# Design review: a minibinder against phage PVL protein

Target, phage PVL protein: MKIKVKKEMRLDELIKWARENPDLSQGKIFFSTGFSDGFVRFHPNTNKCSTSSFIPIDIPFIVDIEKEVTEETKFDRLLEVYEIQEGVYKSALHKGISLNERFEDDNIFPTKAFYILNDDMTMTLIWKDGELVE

Starting binder: ETVTFTFDLKDNEELLVDSNENKNGTVISAWLKDEDTDDPPELLAIVHIHKDGSVEAFKFAPITIEIEQ

Backbone model:
């Protein structure tokens, strides 16, 4: 299963990423975050870099990347659904951990499902009844 | 299909409902917001309508869920 993840990169990291991933970066434009305006563009076919006249070096750019979901993948907000008795569920929100890390801790109640919780309160099922989905 | 949540709200509480569709189906969630605090909303329920039409519902509070298919 692949998910889209937003990753923060400073200018040097963005340029390195584009050099290492020319098929992903070419034809793309990236905007800085925060109060400073700036963009970095990688041109189609050539991956040549052009920028706005004024570009922040300390403020990150947001890069949309695809990430494969595995039991080792860490998520900012991992929502666990577990069953405390037949048909009775509780939820727990885990921050910055993987499925493997969660299963290393005491697991008194059987886990029913894991969801990724997005910032807009939407959810993606990633694990159900012992297996990653898809 | 229609999913209806019914929850007894106190004067300072609001019921928030979110939904999204992805390749695994439609996920609908119900949340409780306490207007008197800065606490994040509390998750009350999840309803997952899978691509094959099957429905799973998880309740974490005394909330009523009605599903019409």
């Amino acid at each position: 299963m692949k998910i889209k993840v937003k990753k923060e990169m400073r200018l040097d990291e963005l340029i390195k990423w584009a050099r290492e991933n020319p098929d992903l970066s070419q034809g793309k434009i990236f905007f800085s975050t925060g109060f400073s305006d700036g963009f970095v563009r990688f041109h189609p076919n050539t991956n040549k870099c052009s920028t706005s006249s004024f570009i922040p070096i300390d403020i990150p750019f947001i890069v949309d990347i695809e990430k494969e979901v595995t039991e080792e993948t860490k998520f900012d907000r991992l929502l666990e659904v577990y069953e405390i008795q037949e048909g009775v569920y509780k939820s727990a929100l885990h921050k910055g951990i993987s499925l493997n890390e969660r299963f290393e801790d005491d697991n008194i109640f059987p886990t029913k499902a894991f969801y990724i919780l997005n910032d807009d309160m939407t959810m993606t099922l990633i694990w159900k009844d012992g297996e990653l989905v898809e | 299909e229609t999913v209806t949540f019914t929850f007894d709200l106190k004067d300072n509480e609001e019921l928030l409902v979110d939904s999204n569709e992805n390749k695994n189906g439609t996920v609908i969630s119900a949340w409780l917001k306490d207007e008197d605090t800065d606490d994040p909303p509390e998750l009350l329920a999840i309803v997952h309508i899978h691509k094959d039409g099957s429905v799973e519902a998880f309740k974490f509070a005394p909330i009523t869920i009605e599903i019409e298919q």

All structures and binding outcomes here were predicted by computation, and none came from an assay.

## Mutant 1: positions 20 and 60

The binder received tyrosine in place of both Asn20 and Phe60. Asn20 had touched target Thr122 and hydrogen-bonded to the Met123 backbone, while Phe60 had rested against target Val81, Tyr89, Lys90 and Ser91.

The predicted effect on binding, judged against the starting design, was a large reduction, so that design remained the incumbent. No reliable bound structure emerged. A bulky ring at 20 or an added hydroxyl at 60 may have spoiled a close fit.

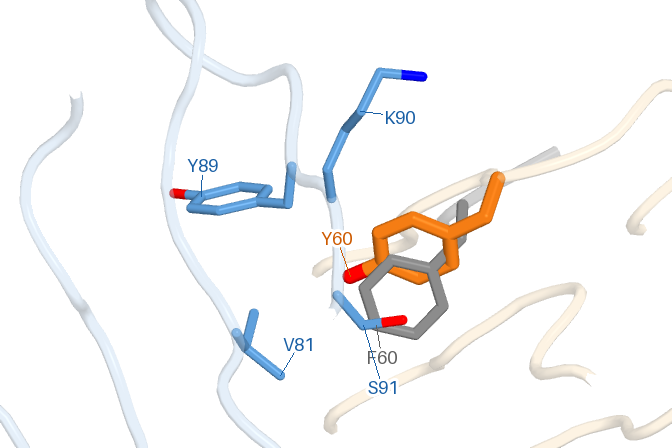
Tyrosine (orange) in place of binder Phe60 (gray), with target Val81, Tyr89, Lys90 and Ser91 (blue). In every panel, a dashed line is a polar contact in that particular model; only those that persist from model to model count as bonds in the text.

## Mutant 2: positions 43 and 60

Phenylalanine went in place of binder Leu43, which had touched target Leu79 and Met123, and serine in place of Phe60, which had covered target Val81 and Tyr89.

This binder was a far weaker predicted hit than the incumbent and could not be placed with confidence. Small, polar serine probably left the surface beneath the old ring uncovered, though the substitutions were not separated.

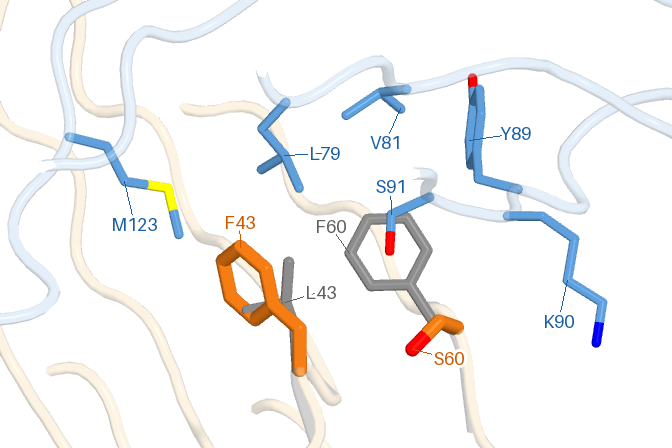
Binder Ser60 and Phe43, overlaid on the incumbent's pose, with target Leu79, Val81, Tyr89 and Met123.

## Mutant 3: positions 48 and 58

This mutant had tryptophan in place of His48, a neighbor of target Leu125, and isoleucine in place of Phe58, which had met target Val81, Tyr89 and Lys112.

Placed in the incumbent, the pair shifted predicted binding very unfavorably and left the new contacts uncertain. Tryptophan may have been too large, and branched isoleucine a poor substitute for a flat ring.

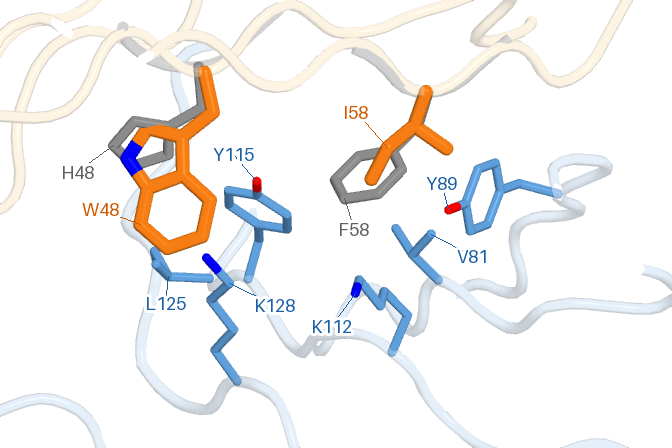
Binder Ile58 and Trp48, overlaid on the incumbent's pose, with target Val81, Tyr89, Lys112 and Leu125.

## Mutant 4: positions 20 and 58

Phenylalanine stood in place of binder Asn20, and serine in place of Phe58. The former residue had engaged target Thr122 and Met123, the latter target Val81, Tyr89 and Lys112.

The computed effect against the incumbent was a steep reduction in binding, with no dependable complex. Crowding beside the target strand and lost nonpolar contact at 58 were both plausible causes.

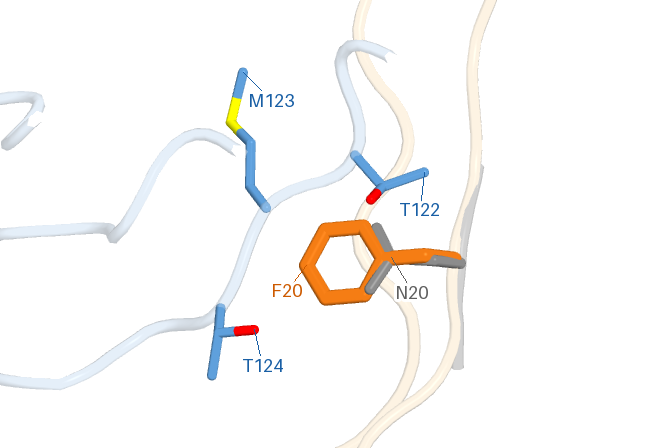
Binder Phe20, overlaid on the incumbent's pose, with target Thr122, Met123 and Thr124.

## Mutant 5: positions 23, 46 and 58

The binder took arginine in place of Lys23, threonine in place of Ile46 and valine in place of Phe58. Their respective target partners had been Met1; Tyr115 and Met123; and Val81, Tyr89 and Lys112.

The result was a much weaker predicted hit than the incumbent, and its placement was unresolved. Arginine preserved the charge, so suspicion fell mainly on shrinking the hydrophobic side chains.

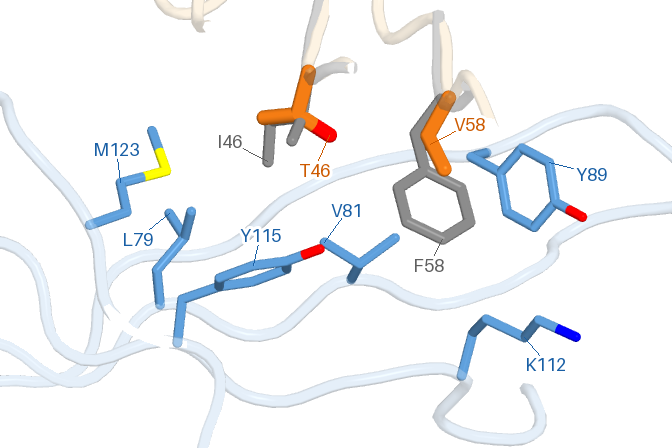
Binder Val58 and Thr46, overlaid on the incumbent's pose, with target Val81, Tyr89, Tyr115 and Met123.

## Mutant 6: positions 46 and 59

Proline went in place of binder Ile46, which had lain against target Tyr115 and Met123, and leucine in place of Lys59, which had only grazed target Tyr89.

In the incumbent, these substitutions moved modelled binding sharply downward, without a credible bound arrangement. Proline lacks a backbone amide hydrogen and probably disturbed the binder's strand.

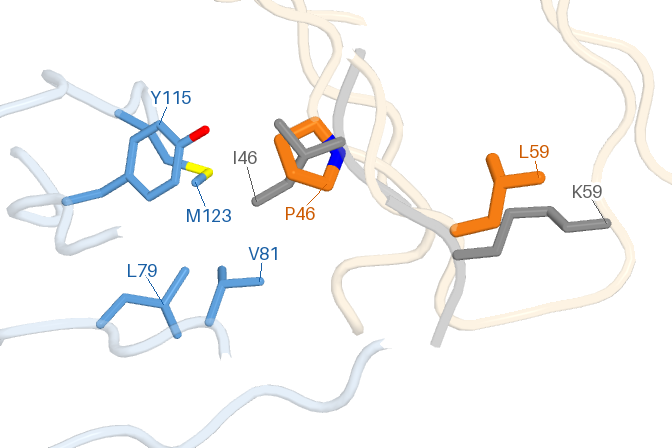
Binder Pro46 and Leu59, with target Leu79, Val81, Tyr115 and Met123.

## Mutant 7: positions 27, 31 and 48

This mutant carried phenylalanine in place of both Val27 and His48, and isoleucine in place of Trp31. Val27 had contacted target Tyr115 and Met123, His48 target Leu125, and Trp31 target Leu117, Met121 and Met123.

Judged against the incumbent, the expected effect was a large loss of binding. The new contacts could not be assigned. The added rings may have crowded each other, while isoleucine offered less surface than tryptophan.

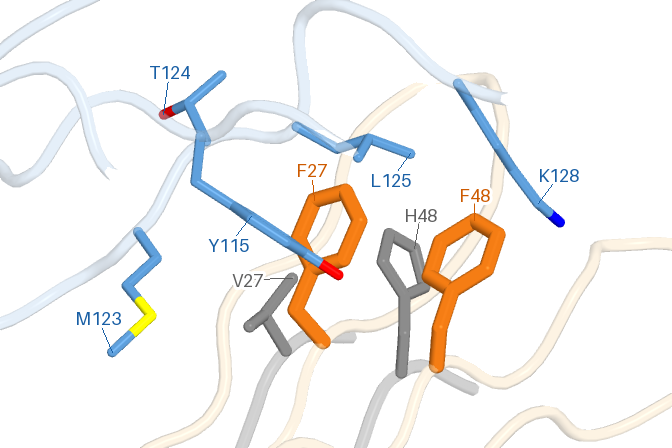
Binder Phe27 and Phe48, with target Tyr115, Met123 and Leu125.

## Mutant 8: positions 43, 46 and 58

Threonine went in place of binder Leu43 and Ile46, and leucine in place of Phe58. Together the originals had covered target Leu79, Val81, Tyr89, Lys112, Tyr115 and Met123.

This binder was predicted to be a far weaker hit than the incumbent and found no convincing position. The threonines probably presented hydroxyls to a surface better suited to hydrocarbon.

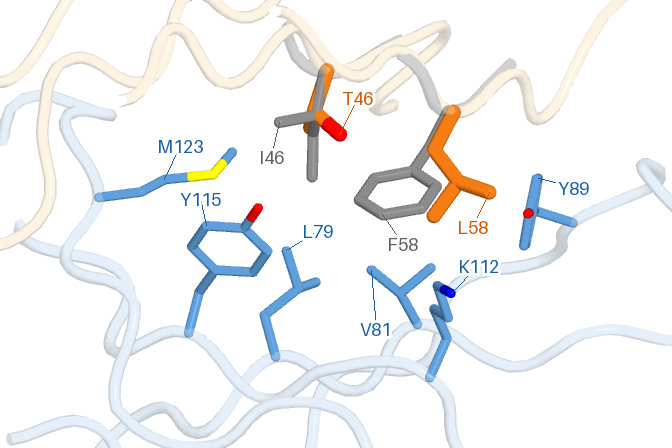
Binder Leu58 and Thr46, overlaid on the incumbent's pose, with target Val81, Tyr89, Tyr115 and Met123.

## Mutant 9: positions 22 and 23

A binder loop received aspartate in place of Asn22, which had brushed target Met123 and Thr124, and glutamate in place of Lys23, which had touched target Met1.

Introduced into the incumbent, the pair shifted computed binding strongly for the worse. No trustworthy contacts were available to explain this, although repulsion from the target's acidic end at Glu134 was possible.

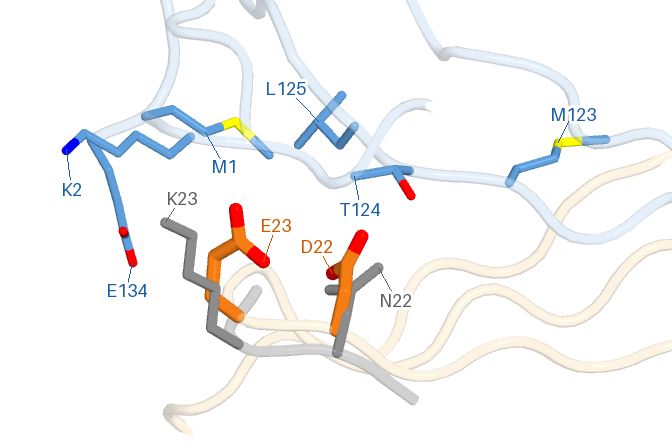
Binder Glu23 and Asp22, overlaid on the incumbent's pose, with target Met1, Lys2, Thr124 and Glu134.

## Mutant 10: positions 20, 48 and 58

The binder took arginine in place of Asn20, serine in place of His48 and valine in place of Phe58. Their respective target partners had been Thr122 and Met123; Leu125; and Val81, Tyr89 and Lys112.

The predicted effect relative to the incumbent was a severe reduction in binding, with the geometry left undetermined. Shorter side chains at 48 and 58 likely sacrificed packing, and arginine may have fitted poorly.

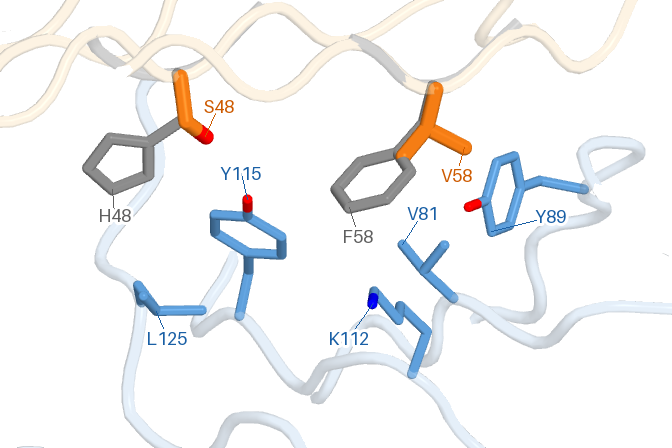
Binder Val58 and Ser48, overlaid on the incumbent's pose, with target Val81, Tyr89, Lys112 and Leu125.

## Mutant 11: positions 23 and 41

Tyrosine stood in place of the binder's loop residues Lys23 and Pro41, which had touched target Met1 and Met121, respectively.

This binder was a comparable predicted hit to the incumbent and was not adopted. Tyr23 met target Ile3, Thr124 and Val133 and hydrogen-bonded to the Leu125 backbone, whereas Tyr41 found no consistent partner. Binder Pro40 reached target Met121, and binder Ser29 replaced Val27 against target Met123. Gains and losses may have cancelled.

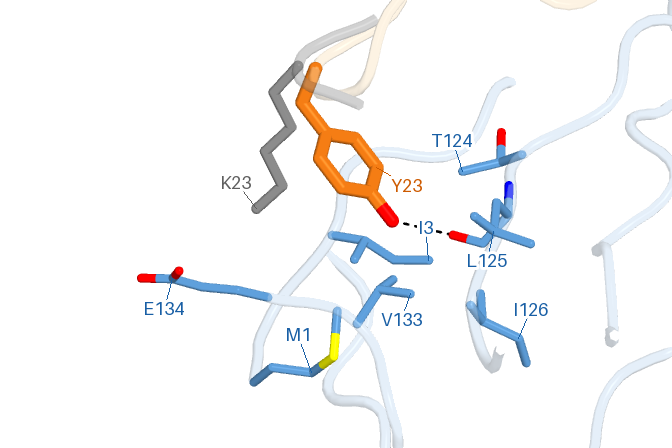
Binder Tyr23, with target Met1, Ile3, Thr124, Leu125 and Val133.

## Mutant 12: positions 19, 29 and 31

Histidine went in place of binder Ser19, and valine in place of both Ser29 and Trp31. Ser19 had skimmed target Thr122, and Ser29 target Met121 and Met123, while Trp31 had spanned both methionines and target Leu117.

Placed in the incumbent, these substitutions shifted predicted binding unfavorably. His19 made no lasting contact, Val29 met target Met123, and Val31 retained only target Met121. Binder Asn24 lost its backbone partner at target Leu125, and binder Pro41 and Leu43 left target Met121 and Leu79, respectively. The valines apparently could not replace the broad indole ring.

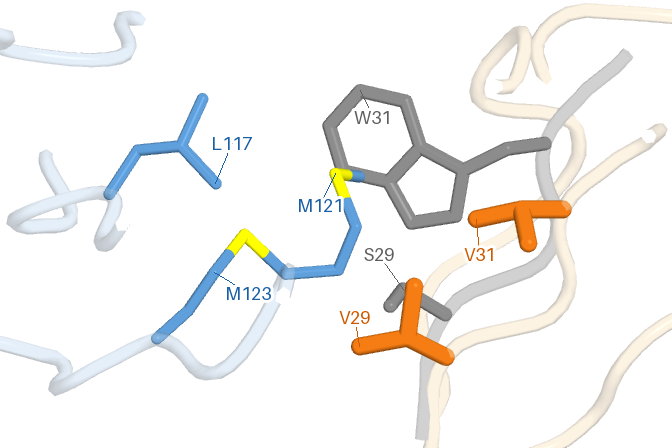
Binder Val31 and Val29, with target Leu117, Met121 and Met123.

## Mutant 13: positions 43 and 50

Phenylalanine went in place of both binder Leu43, which had touched target Leu79 and Met123, and binder His50, which had scarcely reached target Leu125 and Lys128.

The predicted effect on binding was a large improvement, and this mutant became the incumbent. Phe43 kept leucine's partners and added target Ser91, while Phe50 settled against target Leu125 and Lys128. Greater nonpolar coverage probably outweighed the loss of Asn24's hydrogen bond to target Leu125 and Trp31's contact with target Met123. Neither ring was tested alone.

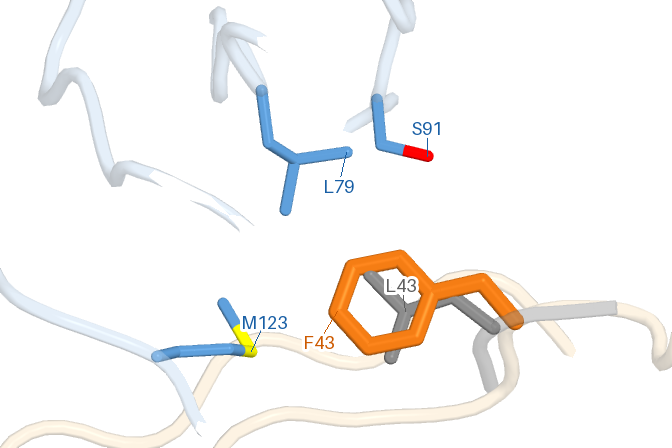
Binder Phe43, with target Leu79, Ser91 and Met123.

## Mutant 14: positions 18, 43 and 56

The binder received alanine in place of Asp18, leucine in place of Phe43 and tyrosine in place of Glu56. Asp18 had grazed target Asp120 and Met121, Phe43 had met target Leu79, Ser91 and Met123, and Glu56 had formed salt bridges with target Lys112 and Lys128.

This binder was a stronger predicted hit and replaced the incumbent. Ala18 lay against target Met121 and Thr122, and Leu43 gave up only target Ser91. Tyr56 leaned on both target lysines and hydrogen-bonded to target Asp129. Binder Leu16 reached target Met121, while binder Ser29 hydrogen-bonded to that residue's backbone and touched target Met123.

Removing a carboxylate near target Asp120 may have helped, as may laying a ring along the lysines. Phe43 appeared dispensable in this combination.

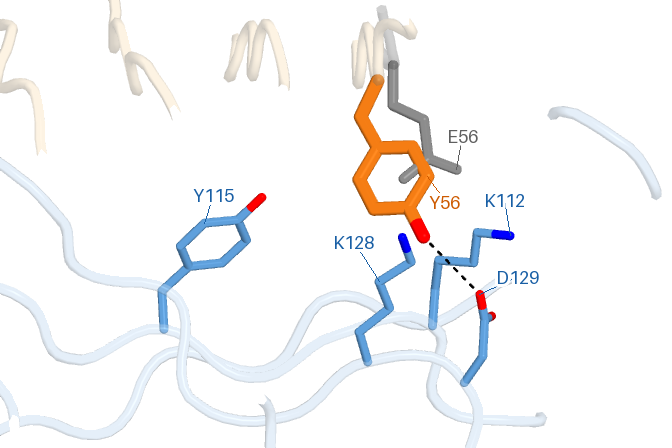
Binder Tyr56, with target Lys112, Tyr115, Lys128 and Asp129.

## Mutant 15: positions 22, 46 and 50

This mutant had glutamine in place of Asn22, glutamate in place of Ile46 and leucine in place of Phe50. Asn22 had brushed target Met123 and Thr124, Ile46 had met target Tyr115 and Met123, and Phe50 target Leu125 and Lys128.

Set into the incumbent, they shifted expected binding very unfavorably, and no reliable complex was modelled. Burying a charge at 46 seemed the likeliest cause, though losing the ring at 50 could have contributed.

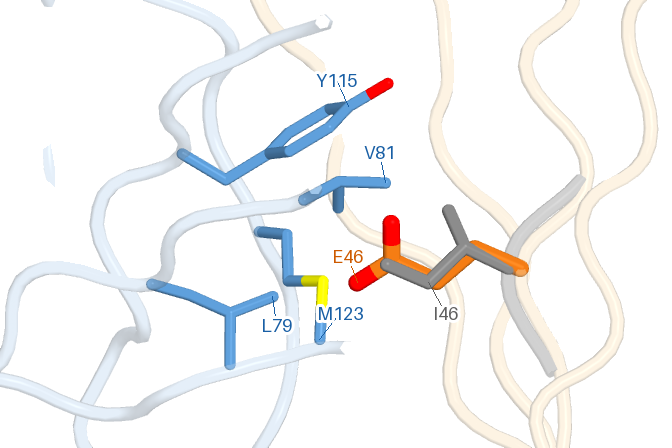
Binder Glu46, overlaid on the incumbent's pose, with target Leu79, Val81, Tyr115 and Met123.

## Mutant 16: positions 24 and 58

Valine went in place of binder Asn24, which had touched target Val133, and leucine in place of Phe58, which had spanned target Val81, Tyr89 and Lys112.

The computed effect against the incumbent was a large reduction in binding. Val24 kept target Val133, but Leu58 held only target Tyr89. Binder Lys23 lost its hold on target Glu134, and Ser29 its contact with target Met123. Binder Asn20 gained a hydrogen bond to target Thr124, and binder Val27 and Pro41 met target Met123 and Met121, without making up the difference. Leucine's smaller reach was the likely, though not isolated, cause.

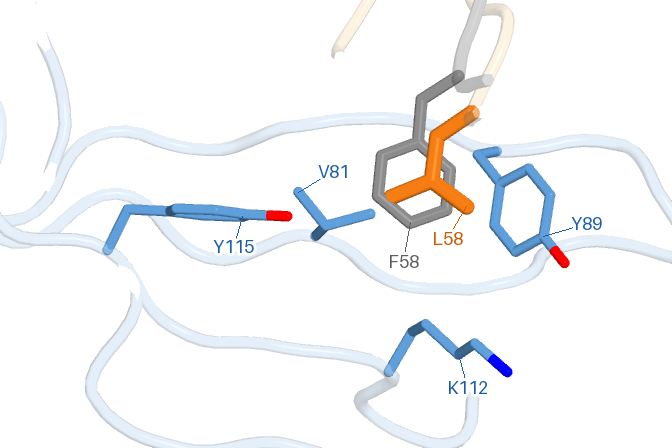
Binder Leu58, with target Val81, Tyr89, Lys112 and Tyr115.

## The best design

Mutant 14 was best overall, with far better predicted binding than the start, from which it differed by Ala18, Phe50 and Tyr56.

Final binder: ETVTFTFDLKDNEELLVASNENKNGTVISAWLKDEDTDDPPELLAIVHIFKDGSVYAFKFAPITIEIEQ

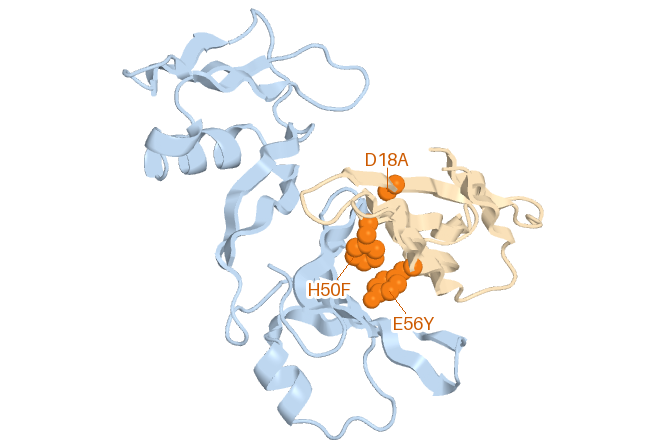
The final complex, with the target pale blue, the binder pale orange and side chains changed from the start as orange spheres.

## What this target wants

The predictions favored a largely hydrophobic sheet laid over the target's strands. Binder Trp31, Leu43, Ile46 and Val27 covered target Leu117, Met121, Met123, Leu79 and Tyr115, while the rings of binder Phe58 and Phe60 covered target Val81 and Tyr89. Compact polar residues added hydrogen bonds: binder Asn20 and Ser29 to the target backbone, and His48 to target Tyr115. The best combination also had a small, uncharged residue at binder position 18 and aromatics at 50 and 56, facing target Leu125, Lys112 and Lys128.

The predictions disfavored binders with no ring at 58, smaller residues at 31, serine or tyrosine at 60, polar residues or proline at 46, bulk at 20, replacements for His48, or an acidic pair at 22 and 23. Because every mutant combined substitutions, each positional preference remained an inference.